Scientist: The target is a rubrerythrin diiron-binding domain-containing protein from Bacillales.

Its sequence is: MHYYAINNRGQQSVLSNQILKAINGEYTAIHCYGEIIQMAPSQKVREVVTEIRQDEIRHFETFSQVYQQLTGTQPQIEKQPSCPHSYVDAIKAAFIDEQETVDFYYDIASGTSDSTIQSAFKRAAADEQNHAVWFLYFLMGHQ

The starting minibinder is: VASRSEIMERLLEKLFAKPLGEPKSHKDIVKAVAADHPDDEDIQALARKSDQELGRLLRAYLRQ

Folding the sequences together gives this model.
Amino acid sequence: MHYYAINNRGQQSVLSNQILKAINGEYTAIHCYGEIIQMAPSQKVREVVTEIRQDEIRHFETFSQVYQQLTGTQPQIEKQPSCPHSYVDAIKAAFIDEQETVDFYYDIASGTSDSTIQSAFKRAAADEQNHAVWFLYFLMGHQ
Amino acid sequence: VASRSEIMERLLEKLFAKPLGEPKSHKDIVKAVAADHPDDEDIQALARKSDQELGRLLRAYLRQ
């Protein structure tokens, strides 16, 4: 048998689909957190969310490189992210999404034996946990 | 016996506008509330949970 590509592609397709979902989530976060920065009620919120947004850009770049190395193709990015229009709704949505993403990234890391992918997603999960704590802090009215 | 939702609502009410330093973790934030309410056994139990479990509880409550 020349080729077990269908079975390997099936297993690789699960991992690559998870990474693609992560890339699209990061893309949405980059745009929606930019809108939070525009609506920020204080310099503290603006500075912190700017740093959070920089983390999401780094995640997007890292995951895109991993995806290309894994699949040989560029990730497809879904356009038209929908972002909440008020600061409070945006912070609440950000908290919910960040907290869900922590578990998702740890699941990706534990679902592969590739140490580069594991390390990338474990580090990103820790970042997302820190972001969630900040968004809760801001949601509770602190600035 | 209070429901989980009632406990989380009470936690968030106590957190709202409570003076806090820069946050380090969900656990640190919940422990700060628990320190103010030593007789609230539900809040004390929350303070013993991990960051990840607290994050899941907070997310579930805020989703409704």

All structures and binding changes here come from computational prediction, with nothing measured at the bench.

The first candidate puts Gly55Ala and Arg63Ser into the binder's fourth helix. How does it fare?

Colleague: Predicted binding is much weaker. In the starting design, Gly55 lies lightly against the target's Phe95 and Gln99, while Arg63 rests on target Ile96 and forms a salt bridge with Glu100. The candidate cannot be placed reliably on the target, so its new contacts are unknown. An added methyl group at 55 might crowd the interface, but this pair alone cannot separate the substitutions. Neither is kept.

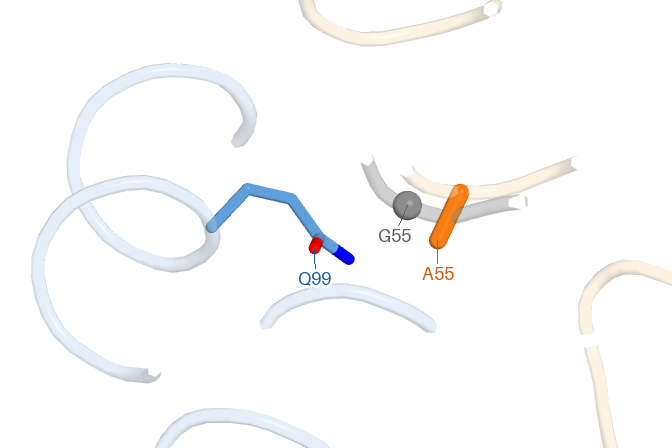
Gly55Ala near target Gln99, with the old side chain in gray, the new one in orange and target residues in blue. Here and below, any dashes link polar atoms that lie close in one sampled model; only those that persist from model to model count as bonds in the text.

Scientist: What does Leu62Phe do in that same helix?

Colleague: It leaves predicted binding about the same. Leu62 sits against a hydrophobic patch made of the target's Phe95, Ile96 and Leu139. The larger phenylalanine keeps those partners and also reaches Lys92 and Leu136. The patch seems to have room for a ring, but the wider contact brings no clear benefit, and leucine stays.

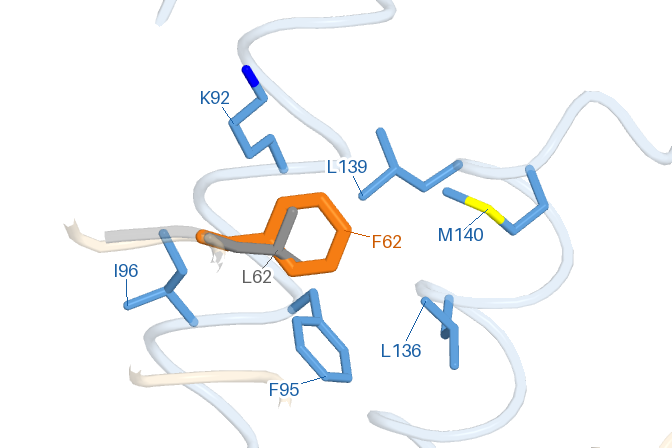
Leu62Phe among target Lys92, Phe95, Ile96, Leu136, Leu139 and Met140.

Scientist: And Leu12Met, in the first helix?

Colleague: That substitution is computed to be neutral. Leucine and methionine both lean on the target's Met140. They are nonpolar and similar in size, so the more flexible methionine probably does the same job. The starting sequence remains the best design so far.

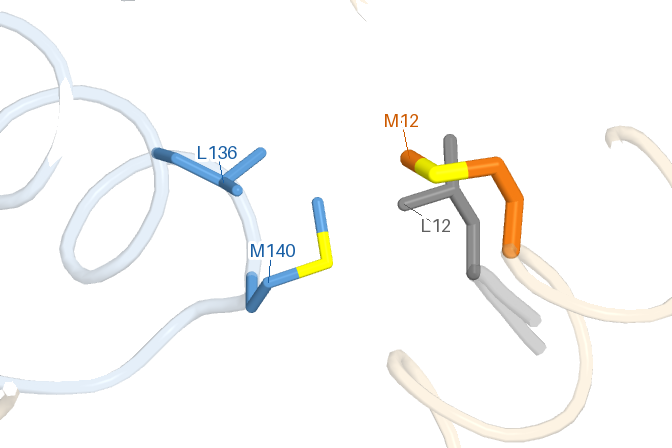
Leu12Met with target Leu136 and Met140.

Scientist: Suppose Phe16Tyr in the first helix comes together with Pro23Phe in the loop after it.

Colleague: The pair is computed to be strongly unfavorable and is dropped. Phe16 originally touches target Met140, and Pro23 nestles against target Val133, Trp134 and Tyr137. No dependable bound arrangement emerges for the candidate. Tyrosine adds only a hydroxyl, whereas replacing proline changes both bulk and backbone freedom. That makes position 23 the likelier cause, though the pair cannot establish it.

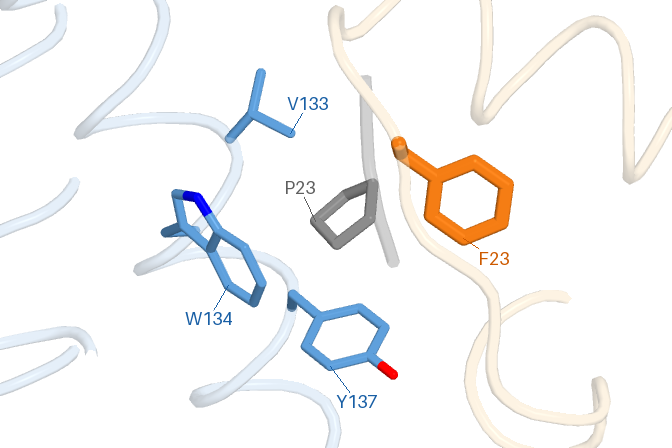
Pro23Phe beside target Val133, Trp134 and Tyr137.

Scientist: What happens with Leu20Gln, also in that loop?

Colleague: Predicted binding is weaker, so Leu20 stays. The leucine lies against the target's Tyr137 and His142 and has a backbone hydrogen bond to Tyr137. Glutamine only grazes those residues, and the hydrogen bond is gone. A nonpolar side chain may settle better against these rings and so hold the backbone where it can make that bond.

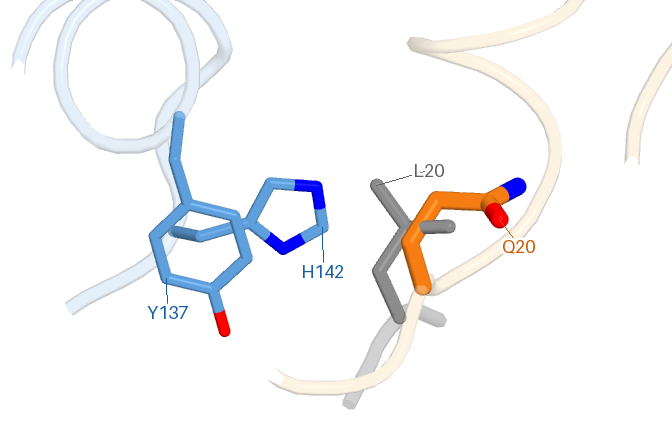
Leu20Gln next to target Tyr137 and His142.

Scientist: How does Arg63Ser behave on its own?

Colleague: Predicted binding is stronger, and this becomes the best design so far. Serine gives up the arginine's salt bridge to target Glu100 and keeps only a faint contact with Ile96, so the contacts do not explain the gain. The result does clarify the first candidate, which differs from this one only by Gly55Ala. That points to the alanine as the source of its large loss.

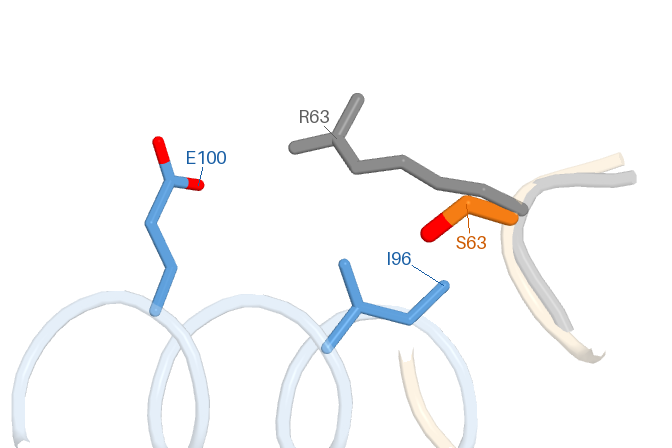
Arg63Ser with target Ile96 and Glu100.

Scientist: With Ser63 carried forward, what about Ile29Ala in the second helix plus Gly55Thr?

Colleague: Together they make predicted binding far weaker, and neither is retained. Beforehand, Ile29 just brushes target Val133, as Gly55 does Gln99. Afterward, the binder's placement is too uncertain to read contacts from. Threonine may crowd a spot suited to glycine, which would agree with the alanine result. Shortening Ile29 could also loosen the binder's own packing, so the blame cannot be assigned.

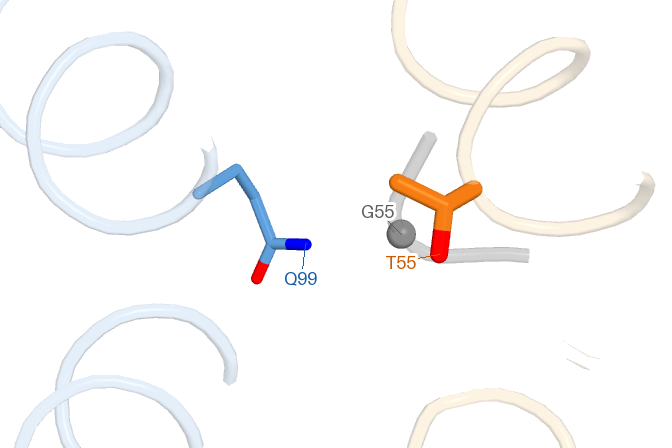
Gly55Thr near target Gln99.

Scientist: One position along the fourth helix, what is the effect of Arg56Lys?

Colleague: It is computed to be unfavorable, and arginine is kept. Arg56 forms a salt bridge with the target's Asp103, whereas lysine hardly reaches that residue. Lysine has the same charge but is shorter and lacks the broad guanidinium group, which may explain the changed contact. Whether that lost pairing causes the drop is less certain.

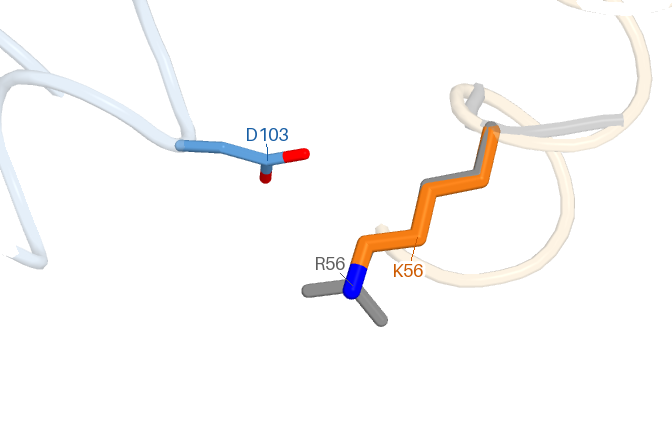
Arg56Lys alongside target Asp103.

Scientist: And Leu58Arg, in the same helix?

Colleague: Predicted binding becomes much weaker. Leu58 fits against the target's Phe95 and Leu136, both hydrophobic, and with arginine there is no trustworthy model of the complex. A long, charged side chain would probably have to shed water here without gaining a suitable partner. Leucine remains.

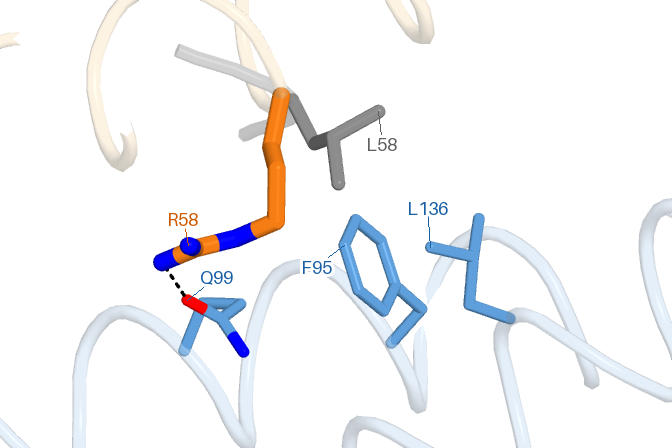
Leu58Arg with target Phe95, Gln99 and Leu136.

Scientist: What comes of pairing Arg4Gln with Leu15Ile in the first helix?

Colleague: Predicted binding is much stronger, and both join Ser63 in the best design so far. Position 4 has no persistent contact with the target as either residue. At 15, isoleucine keeps the leucine's contact with target Met140 and gains a backbone hydrogen bond to His142. Branching closer to the backbone might shift the helix into a position that allows this bond. Gln4 could also act indirectly, through charge or the fold, so the credit belongs to the pair.

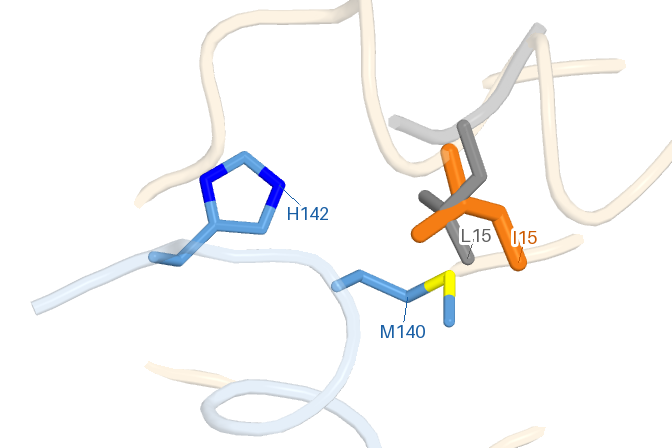
Leu15Ile beside target Met140 and His142.

Scientist: On that background, what does Pro23Phe do alone?

Colleague: It is computed to be highly unfavorable, so proline stays. Where Pro23 meets target Val133, Trp134 and Tyr137, phenylalanine holds only Tyr137. The effect also spreads: binder Leu20 loses its backbone hydrogen bond to Tyr137 and its contact with His142, and binder Leu58 parts from Leu136. The compact, rigid proline appears to seat the loop in a way that supports other parts of the interface. This substitution could account for the earlier loss alongside Phe16Tyr.

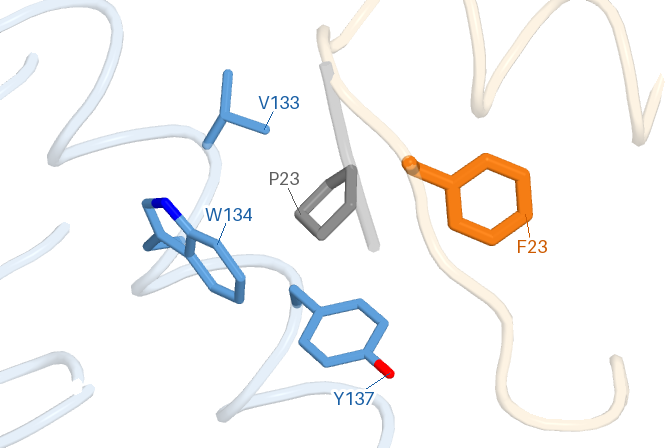
Pro23Phe with target Val133, Trp134 and Tyr137.

Scientist: How about Arg59Lys, back in the fourth helix?

Colleague: Predicted binding is essentially unchanged. Lysine lies along the target's Ile96, Gln99 and Glu100 as arginine does, but without the salt bridge to Glu100. This suggests that the surface covered by a long side chain counts for more here than the charge pair. The design keeps Arg59.

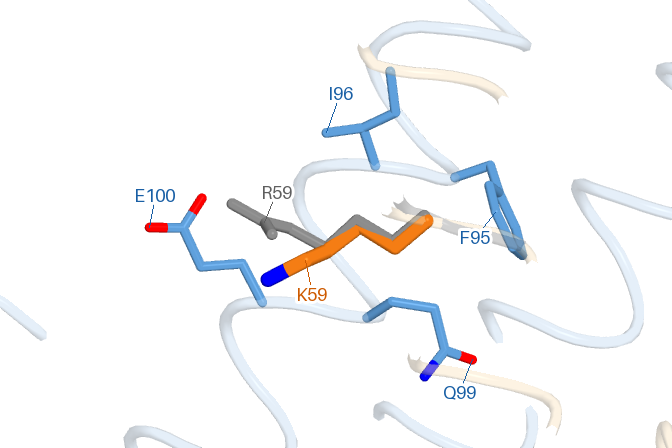
Arg59Lys among target Phe95, Ile96, Gln99 and Glu100.

Scientist: What if the loop takes Glu22Leu?

Colleague: Then predicted binding is far weaker, and the substitution is set aside. Glu22 touches the target's Trp134 and Lys44, forming a salt bridge with the lysine. Leucine still meets Trp134 but loses Lys44 entirely. Nonpolar contact with the tryptophan apparently cannot replace a negative charge facing that lysine.

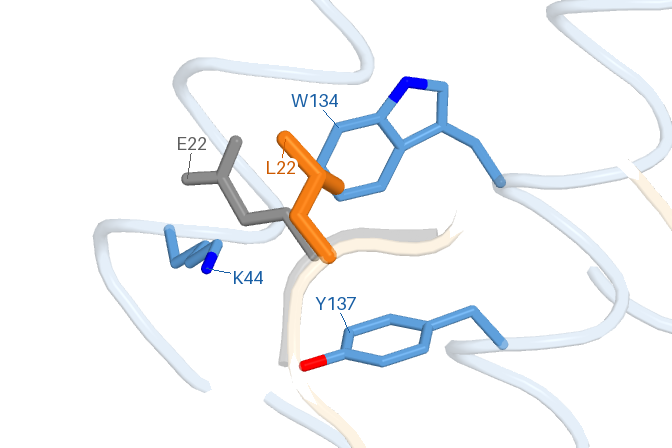
Glu22Leu near target Lys44, Trp134 and Tyr137.

Scientist: Another candidate combines Phe16Leu with Gln52Leu in the fourth helix. Where does it land?

Colleague: Its predicted binding is about level with the best design so far, and neither substitution is adopted. Leu16 rests on target Met140 just as phenylalanine does. Gln52 skims the target's Tyr106, while Leu52 makes only glancing contact with Gln99, Val102, Asp103 and Gln129. An aromatic ring seems unnecessary at 16, although the substitutions could be offsetting each other.

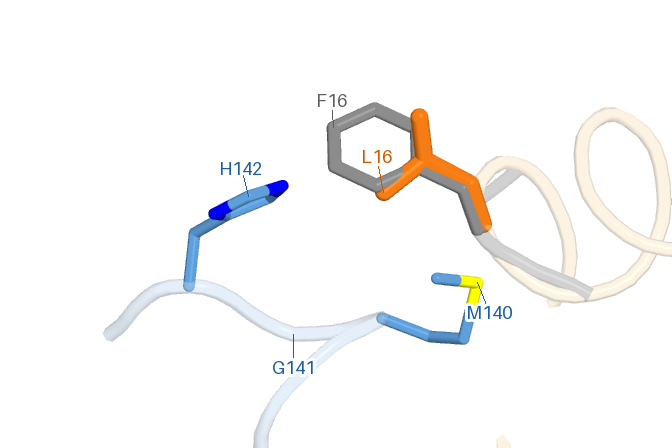
Phe16Leu beside target Met140, Gly141 and His142.

Scientist: And Phe16Arg, by itself?

Colleague: That is computed to be favorable, so Arg16 enters the best design so far. Like phenylalanine, arginine lies against target Met140, plausibly using the nonpolar stretch of its side chain. No new salt bridge or hydrogen bond appears, so the contacts leave the gain unexplained. One possibility is that a charged tip suits a partly exposed site better than a wholly hydrophobic group.

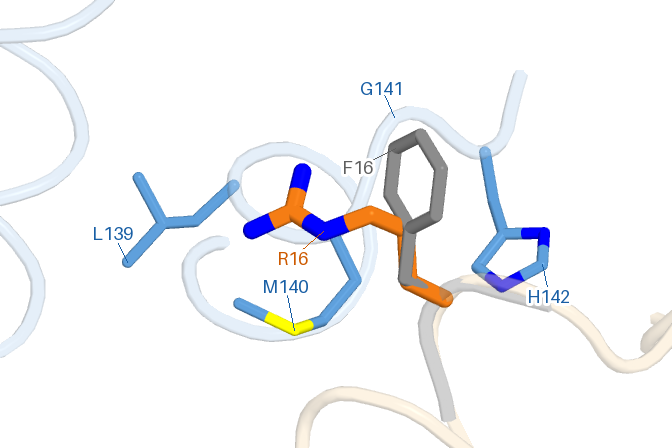
Phe16Arg with target Leu139, Met140, Gly141 and His142.

Scientist: With Arg16 in place, what does Arg56Ala do?

Colleague: Predicted binding hardly moves, and Arg56 stays. Alanine loses the salt bridge to target Asp103 and makes no lasting contact of its own. The bridge therefore looks dispensable, and its loss alone is a poor explanation for the earlier lysine result. The backgrounds differ, and the contacts do not reveal why lysine carries a cost while alanine does not.

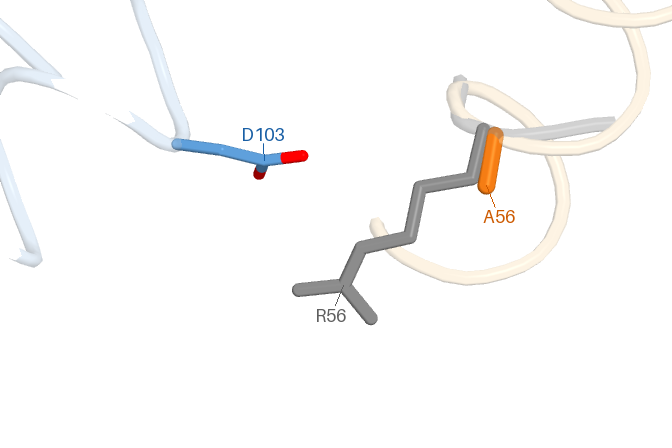
Arg56Ala near target Asp103.

Scientist: What about Arg56Pro together with Leu58Ser?

Colleague: The combination is computed to be very unfavorable and is not kept. It replaces both the arginine paired with target Asp103 and the leucine covering Phe95 and Leu136, and the prediction settles on no reliable complex. Proline can disrupt a helix because it lacks a backbone amide hydrogen, while small, polar serine is a poor match for a hydrophobic patch. Either or both could be responsible.

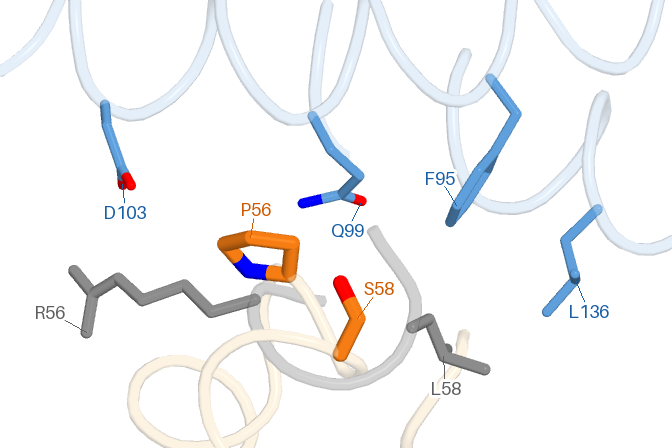
Leu58Ser and Arg56Pro laid onto the earlier design's pose, with target Phe95, Gln99, Asp103 and Leu136.

Scientist: How does Glu22Asp compare with the best design so far?

Colleague: Predicted binding is much the same, so Glu22 remains. The shorter aspartate preserves the salt bridge to target Lys44 and the contact with Trp134. Elsewhere, binder Leu62 loses touch with Ile96 at no evident cost. Taken with the leucine result, this suggests that charge matters more than length at position 22.

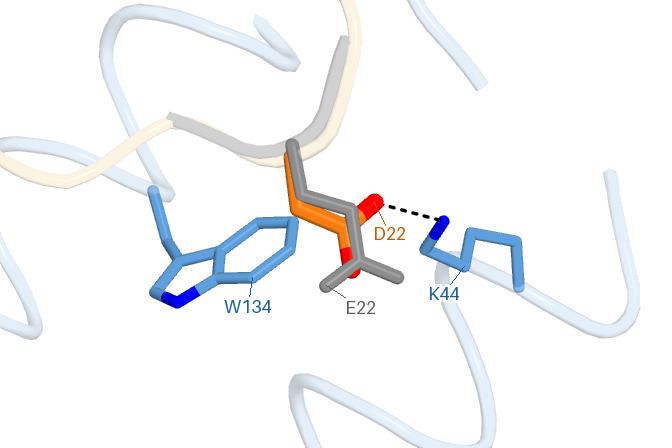
Glu22Asp beside target Lys44 and Trp134.

Scientist: Which design comes out best overall?

Colleague: The one carrying Arg4Gln, Leu15Ile, Phe16Arg and Arg63Ser. Its predicted binding is much stronger than that of the starting design, and its interface is modelled with confidence.

Its sequence is: VASQSEIMERLLEKIRAKPLGEPKSHKDIVKAVAADHPDDEDIQALARKSDQELGRLLRAYLSQ

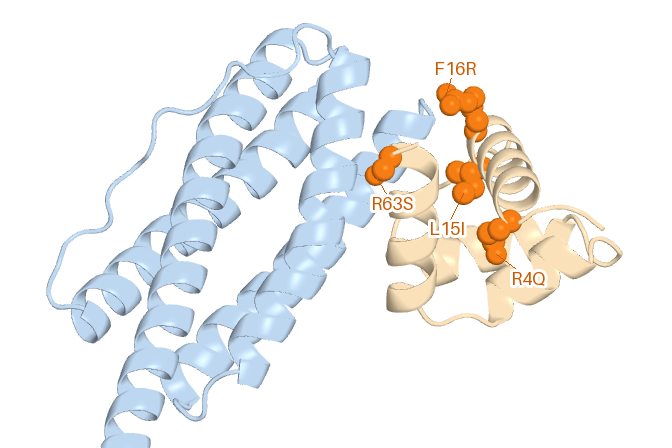
The whole final complex, with the target in pale blue, the binder in pale orange and side chains that differ from the start as orange spheres.

Scientist: So what does this target want from a binder?

Colleague: The predictions favor hydrophobic cover for the target's Phe95, Ile96, Leu136 and Leu139, supplied by leucine at binder position 58 and leucine or phenylalanine at 62. A long arginine or lysine serves at 59. In the binder's loop, they favor Leu20 with its backbone bond to target Tyr137, an acidic residue at 22 facing Lys44, and Pro23 against Val133, Trp134 and Tyr137. Binder His26 touches Phe95, Val133 and Leu136 and hydrogen bonds to Gln99 and Gln129, although no candidate tests it.

Around target Met140, the preferred binder residues are leucine or methionine at 12, arginine at 16 and isoleucine at 15, the last assessed only together with Gln4. Salt bridges differ in value: the one at binder position 22 appears important, those at 56 and 59 look optional, and serine is favored over a bridging arginine at 63.

The predictions argue against adding a side chain at Gly55, placing arginine at 58 or glutamine at 20, trading the acid at 22 for a hydrophobic residue, or putting a bulky ring at 23. They also disfavor lysine at 56, and proline there combined with serine at 58.